Engineer: The target is a carrier domain-containing protein from Phaeobacter: MTDHQSIVRDALQGIGLGPERVEAALNGSPIYGVSGLLNSLELVQFVTELGEVTRIDPTEFLSVGESGLNTVVSGISSLCGFLETRMCLPEGV

The starting nanobody is: QLQLVESGGGLVQAGGSLRLSCTASGSTAVMGWFRQGPGKEREFVAVITIRTGFTYYVDSVKGRFTISRDNAKNTLYLQMNSLKSEDTAVYYCAAGQNRYSDNETYWGKGTRVTVSS

Predicted complex (target, then binder):
Amino acid sequence: MTDHQSIVRDALQGIGLGPERVEAALNGSPIYGVSGLLNSLELVQFVTELGEVTRIDPTEFLSVGESGLNTVVSGISSLCGFLETRMCLPEGV
Amino acid sequence: QLQLVESGGGLVQAGGSLRLSCTASGSTAVMGWFRQGPGKEREFVAVITIRTGFTYYVDSVKGRFTISRDNAKNTLYLQMNSLKSEDTAVYYCAAGQNRYSDNETYWGKGTRVTVSS
Repeated sequence: MTDHQSIVRDALQGIGLGPERVEAALNGSPIYGVSGLLNSLELVQFVTELGEVTRIDPTEFLSVGESGLNTVVSGISSLCGFLETRMCLPEGV
Repeated sequence: QLQLVESGGGLVQAGGSLRLSCTASGSTAVMGWFRQGPGKEREFVAVITIRTGFTYYVDSVKGRFTISRDNAKNTLYLQMNSLKSEDTAVYYCAAGQNRYSDNETYWGKGTRVTVSS
């Protein structure tokens, strides 16, 4: 199985987050939304990095539900669950 | 340290158009526009990623506003068409650099847009 937390860690690091925010996200702190770790600019940057690695269109991370507070990127558990359901076979070659 | 300078704001009648510009003093990974209307909190308007060109807009401006960038001039644009009185705000340019730091979002001083009916 693909290690979805490692994918998320790499994307957060790739947009330039420091180790404190990266570890907070992986330990369950909200990523986006009320008290979230990312502002809207950082969120778009983050989902773009995720989309490149996972081959998921970045807009799919942003179009969850009617409420912005219920986005896929609201927390590590929801994000990893989304990745598990949406990722096809890893691009192995 | 990164400096962002906005321009292009002004007074325009409803239905009119304006183009905002923002010139960055150095390299950026992502740039965007935010706005603050009278008595309101600052809200997201549009964003563009520099390497991949991905764009995203708040719903209220989709189809009317276009974000773009001229890489040679290191300049961000916001083309605003079909302006409404609700678009009246101070528009702020924002940018992120891919630096190892929790405080890497940079902001311009803003440019005022007033839409009269």

How does it sit?

Analyst: Every structure and binding outcome here is predicted by a model, not measured. Numbering is sequential along each chain, not by antibody convention.

The binder covers the target helix running from S40. Its V30 rests against target L41 and Q45, F34 against S40, V47 against V44, and T49 and T52 against T48. Binder F54 and Y56 reach target L62, while R51 pairs with E49 and E52. Binder N98, Y100 and T105 meet the target around I15, G18 and N39.

Engineer: The first step is D102S. Binder D102 has no steady target contact. Does the change favour binding?

Analyst: It is predicted to disfavour binding strongly, and no reliable pose emerges. The starting contacts don't explain why.

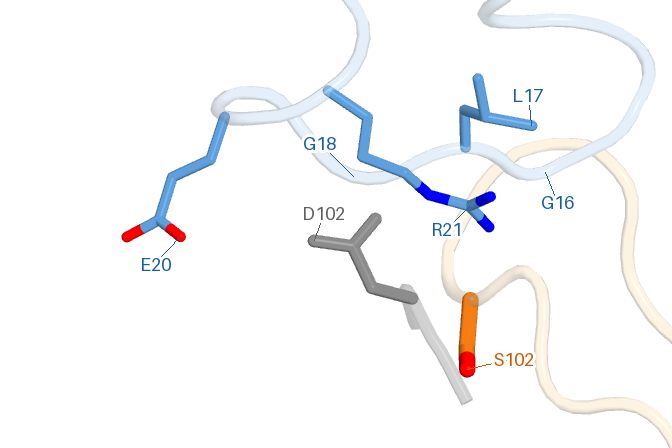
D102S on the template's pose, with the old side chain gray, the new one orange, and target residues including L17, G18 and R21 blue. Each close-up shows one of several predicted models, with close polar atoms joined by dashes; the text counts only contacts that most of the models share.

Engineer: Binder A94 grazes target L41, and R99 grazes G16. Do A94Y and R99T together weaken or strengthen the grip?

Analyst: They greatly weaken the predicted grip, leaving no dependable placement. Tyrosine may crowd target L41, but neither change is isolated.

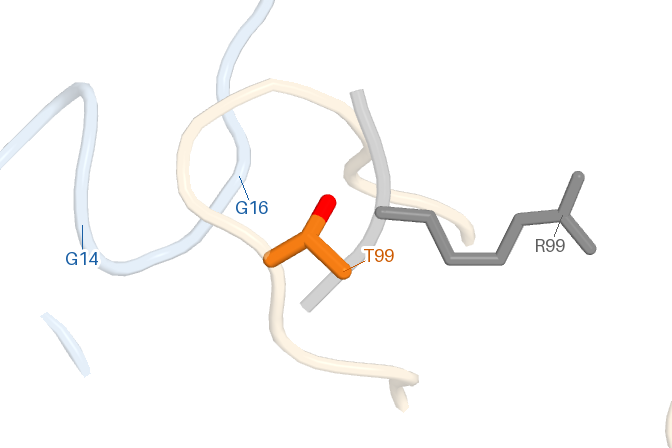
R99T on the template's pose, with target G14 and G16.

Engineer: Suppose someone swaps in A94K and Y100L, where A94 skims target L41 and Y100 lies against G18 and P19. Is that an upgrade?

Analyst: No, a large predicted downgrade, with the pose uncertain. A charge beside target L41 could be costly, though either change may contribute.

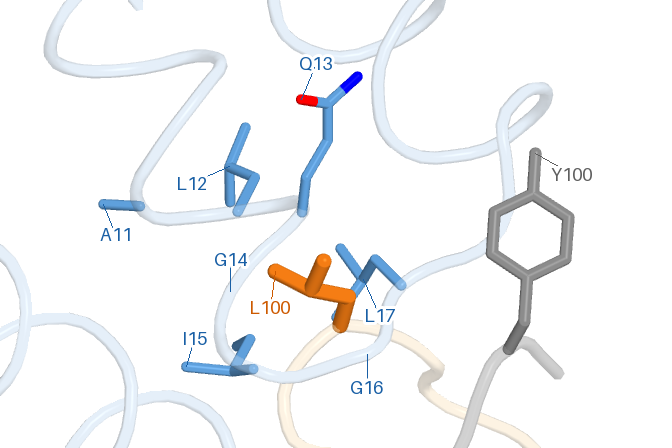
Y100L on the template's pose, with target A11 through L17.

Engineer: Binder F54 nestles among target V44, P58, T59 and L62. Would F54R give me a better binder?

Analyst: No, a far worse one is predicted, and its position is unresolved. Charged arginine probably suits this mostly nonpolar patch much less than a phenyl ring does.

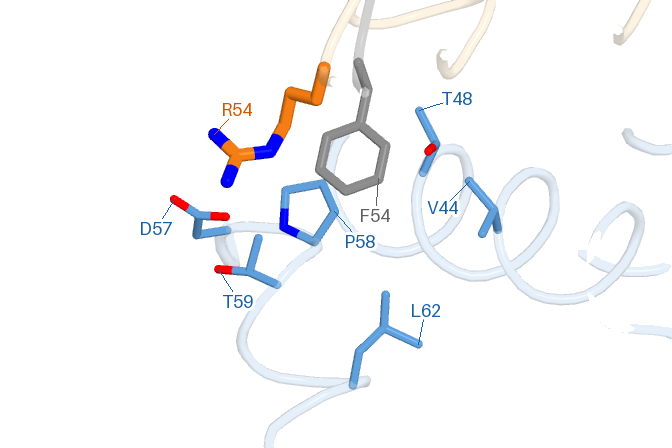
F54R on the template's pose, with target V44, P58, T59 and L62.

Engineer: Binder Y56 leans on target L62. Is Y56N likely to make it stickier?

Analyst: No, it is expected to be much less sticky, with no trustworthy pose. Short, polar asparagine probably cannot cover that leucine as the ring does.

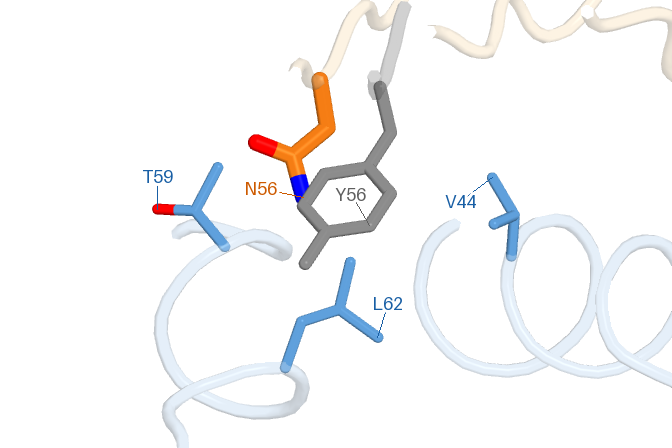
Y56N with target V44, T59 and L62.

Engineer: Binder R51 forms salt bridges with target E49 and E52. Does R51K favour or disfavour binding?

Analyst: Neither, by the prediction, so the template stays. Lysine keeps only the E52 bridge, and binder F34 picks up target L41. Retaining a positive charge may be enough here.

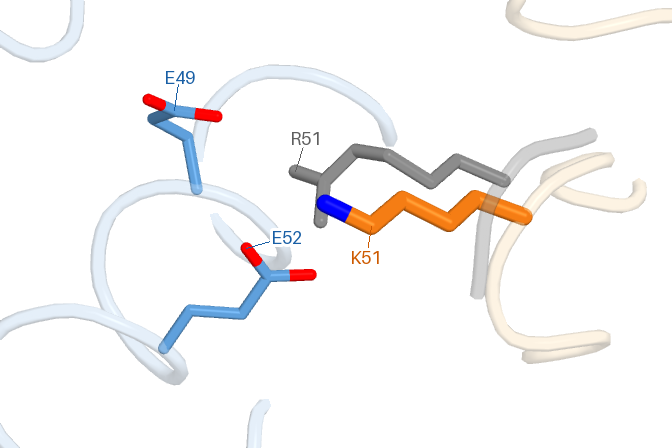
R51K with target E49 and E52.

Engineer: F54N replaces the ring touching target V44, P58, T59 and L62. What happens to the grip?

Analyst: The computed grip weakens sharply, and no clear arrangement emerges. Asparagine is uncharged, so lost nonpolar contact is a plausible cause shared with F54R.

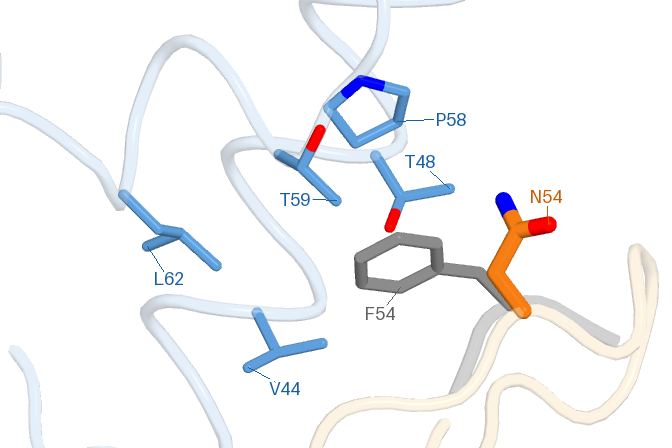
F54N on the template's pose, with target V44, P58, T59 and L62.

Engineer: Binder V47 meets target V44. Would V47W be an upgrade?

Analyst: No, a steep downgrade in the model, which cannot place the binder reliably. Tryptophan is probably too bulky for a spot so close to the helix.

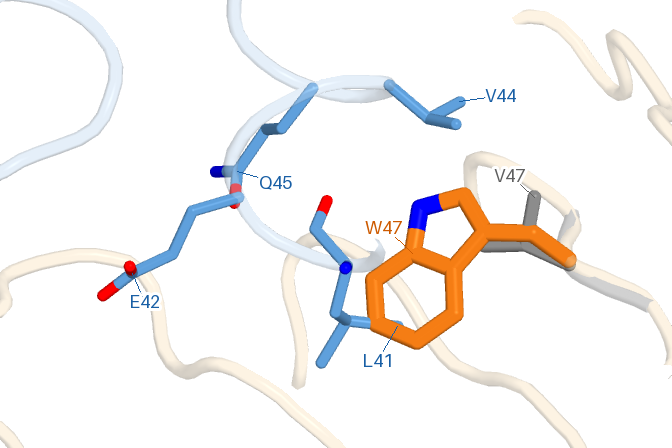
V47W on the template's pose, with target L41, V44 and Q45.

Engineer: Binder F54 covers the target's V44 and L62 patch, and T105 hydrogen-bonds to N39. Would ordering F54L with T105G give me a better binder?

Analyst: No, a much worse one is expected, with no settled pose. Leucine may fill the patch poorly, and glycine has no hydroxyl to offer N39, but their effects can't be separated.

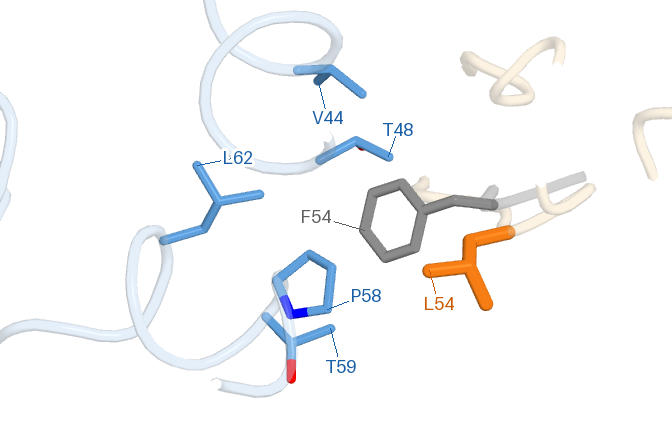
F54L on the template's pose, with target V44, P58, T59 and L62.

Engineer: Binder T49 touches target T48. Is T49V likely to make it stickier?

Analyst: Yes, it is predicted to be stickier, and this becomes the template. V49 sits against target V44, and binder F34 gains L41. Replacing threonine's hydroxyl with a methyl keeps the shape and probably suits this nonpolar helix face better.

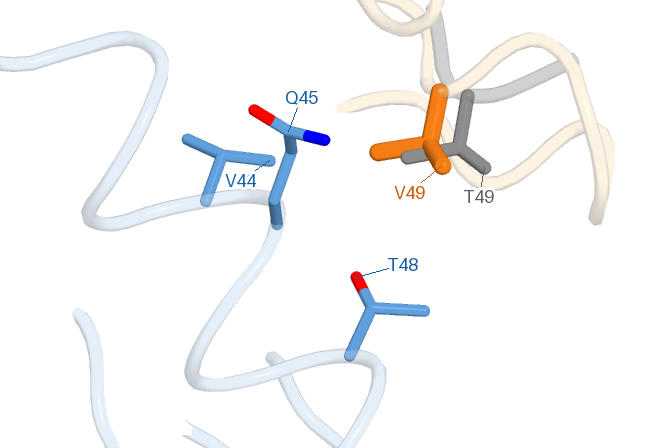
T49V with target V44, Q45 and T48.

Engineer: On that template, F54 holds its usual patch and G96 only brushes target L41. Do F54Y and G96F together favour binding?

Analyst: They heavily disfavour predicted binding, and the pose is uncertain. The added hydroxyl may not fit the patch, or the new ring may crowd L41. Either could be responsible.

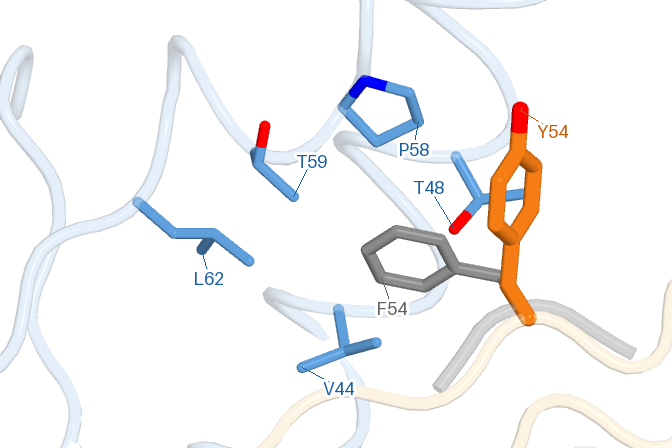
F54Y on the template's pose, with target V44, P58, T59 and L62.

Engineer: Binder N98 rests on target I15, and F54 on V44, P58, T59 and L62. Does F54S with N98S weaken or strengthen the grip?

Analyst: It weakens the modelled grip severely, leaving no credible placement. Losing the ring would fit the earlier single changes at 54, though N98S may add to the cost.

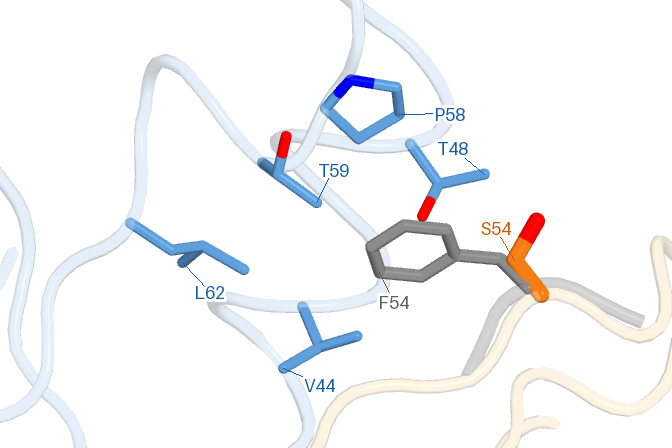
F54S on the template's pose, with target V44, P58, T59 and L62.

Engineer: Suppose G96L and Y100G go in together. G96 brushes target L41, and Y100 now lies on L17 and G18. Is that an upgrade?

Analyst: Yes, a predicted upgrade, and both join V49 in the template. L96 presses against target L41 and E42, while G100 just grazes G16. Leucine plausibly fills empty space and glycine may let the loop resettle, but neither earns the credit alone.

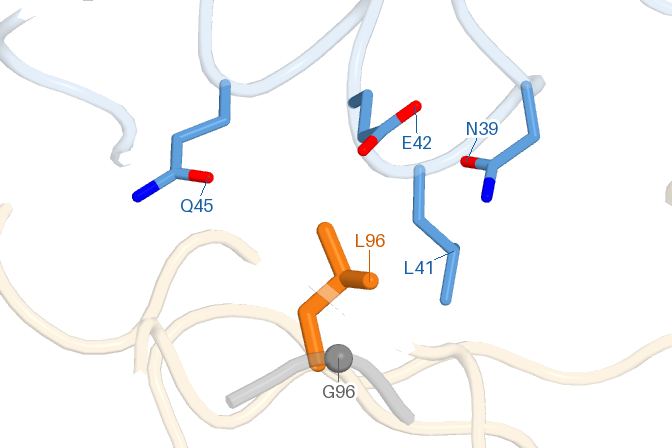
G96L with target N39, L41, E42 and Q45.

Engineer: Binder V47 touches target V44, and R51 bridges E49 and E52. Would V47L with R51L give me a better binder?

Analyst: No, the prediction is far worse, without a reliable pose. Leucine cannot form salt bridges at 51 and may be too large at 47. Their shares are unknown.

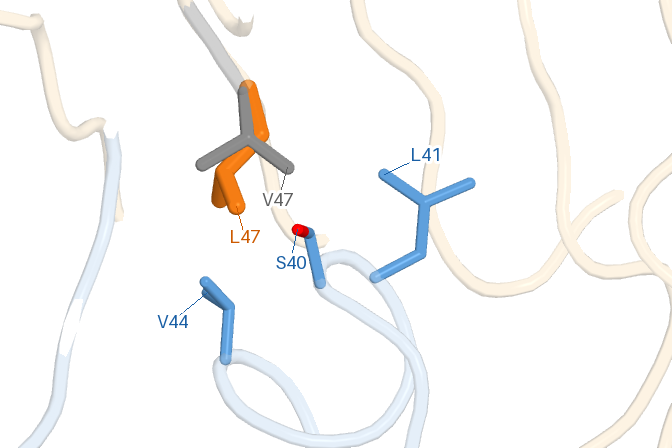
V47L on the template's pose, with target S40, L41 and V44.

Engineer: Binder A29 hardly reaches target Q45. Is A29S likely to make it stickier?

Analyst: Yes, stickier in the model, and the template takes it on. Serine hydrogen-bonds to Q45, probably helping by giving that amide a partner with little added bulk.

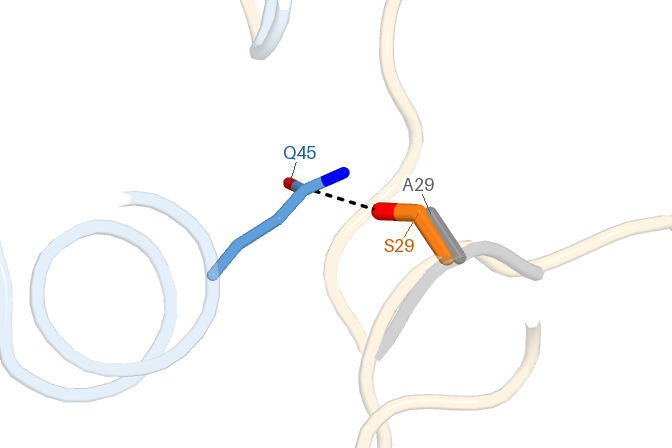
A29S with target Q45.

Engineer: Binder R51 pairs with target E49 and E52, and L96 lies against L41 and E42. Do R51K and L96K together favour or disfavour binding?

Analyst: They strongly disfavour computed binding, so the template stands. K51 keeps both bridges. K96 bridges to target E42, but loses L41 and comes near positively charged R21. Elsewhere, binder F44 trades target L69 for S40, Y56 trades V64 and L69 for V44, and V47 gains L41. Since R51K alone makes little difference on the starting design, L96K is the likelier cause, perhaps through repulsion and lost nonpolar contact.

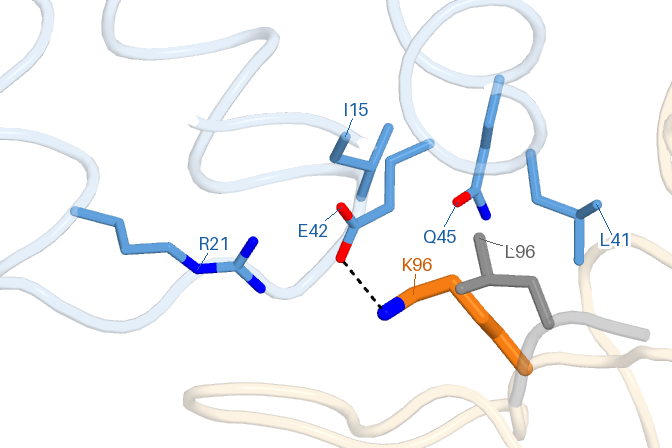
L96K with target R21, L41 and E42.

Engineer: Which design ranks best overall?

Analyst: The one carrying A29S, T49V, G96L and Y100G, predicted to bind far better than the start, with a confidently modelled interface: QLQLVESGGGLVQAGGSLRLSCTASGSTSVMGWFRQGPGKEREFVAVIVIRTGFTYYVDSVKGRFTISRDNAKNTLYLQMNSLKSEDTAVYYCAALQNRGSDNETYWGKGTRVTVSS

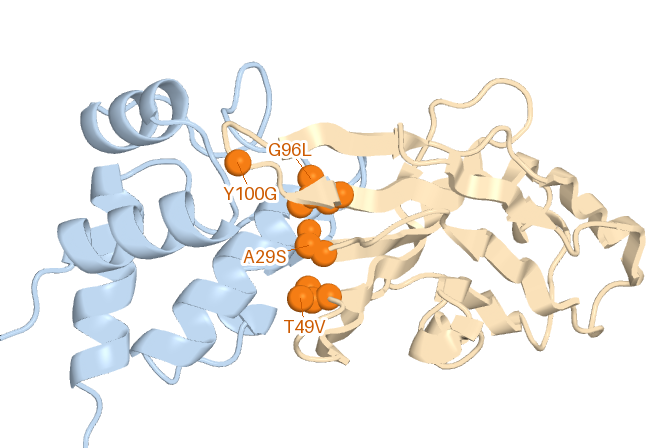
The final complex, with the target pale blue, the binder pale orange, and side chains that differ from the start as orange spheres.

Engineer: What does this target want from a binder?

Analyst: The predictions favour closely fitted nonpolar side chains over target L41 and V44, supplied by binder V30, F34, V47, V49 and L96. Beside them they favour aromatic rings: F54 among target V44, P58, T59 and L62, and Y56 across T59, L62, V64 and L69.

Around that core they favour polar partners, with serine at binder 29 for target Q45 and a positive charge at 51 for E49 and E52. In the final model, binder T105 hydrogen-bonds to target N39, and N103 to E42 and the I15 backbone. Binder D102 bonds to the target's G18 backbone and bridges to R21 despite nearby E42, which may be why serine serves poorly there.

They disfavour replacing either ring with a small polar side chain, arginine at 54, tryptophan at 47, and probably lysine at 96, where a new salt bridge does not appear to make up for what is lost.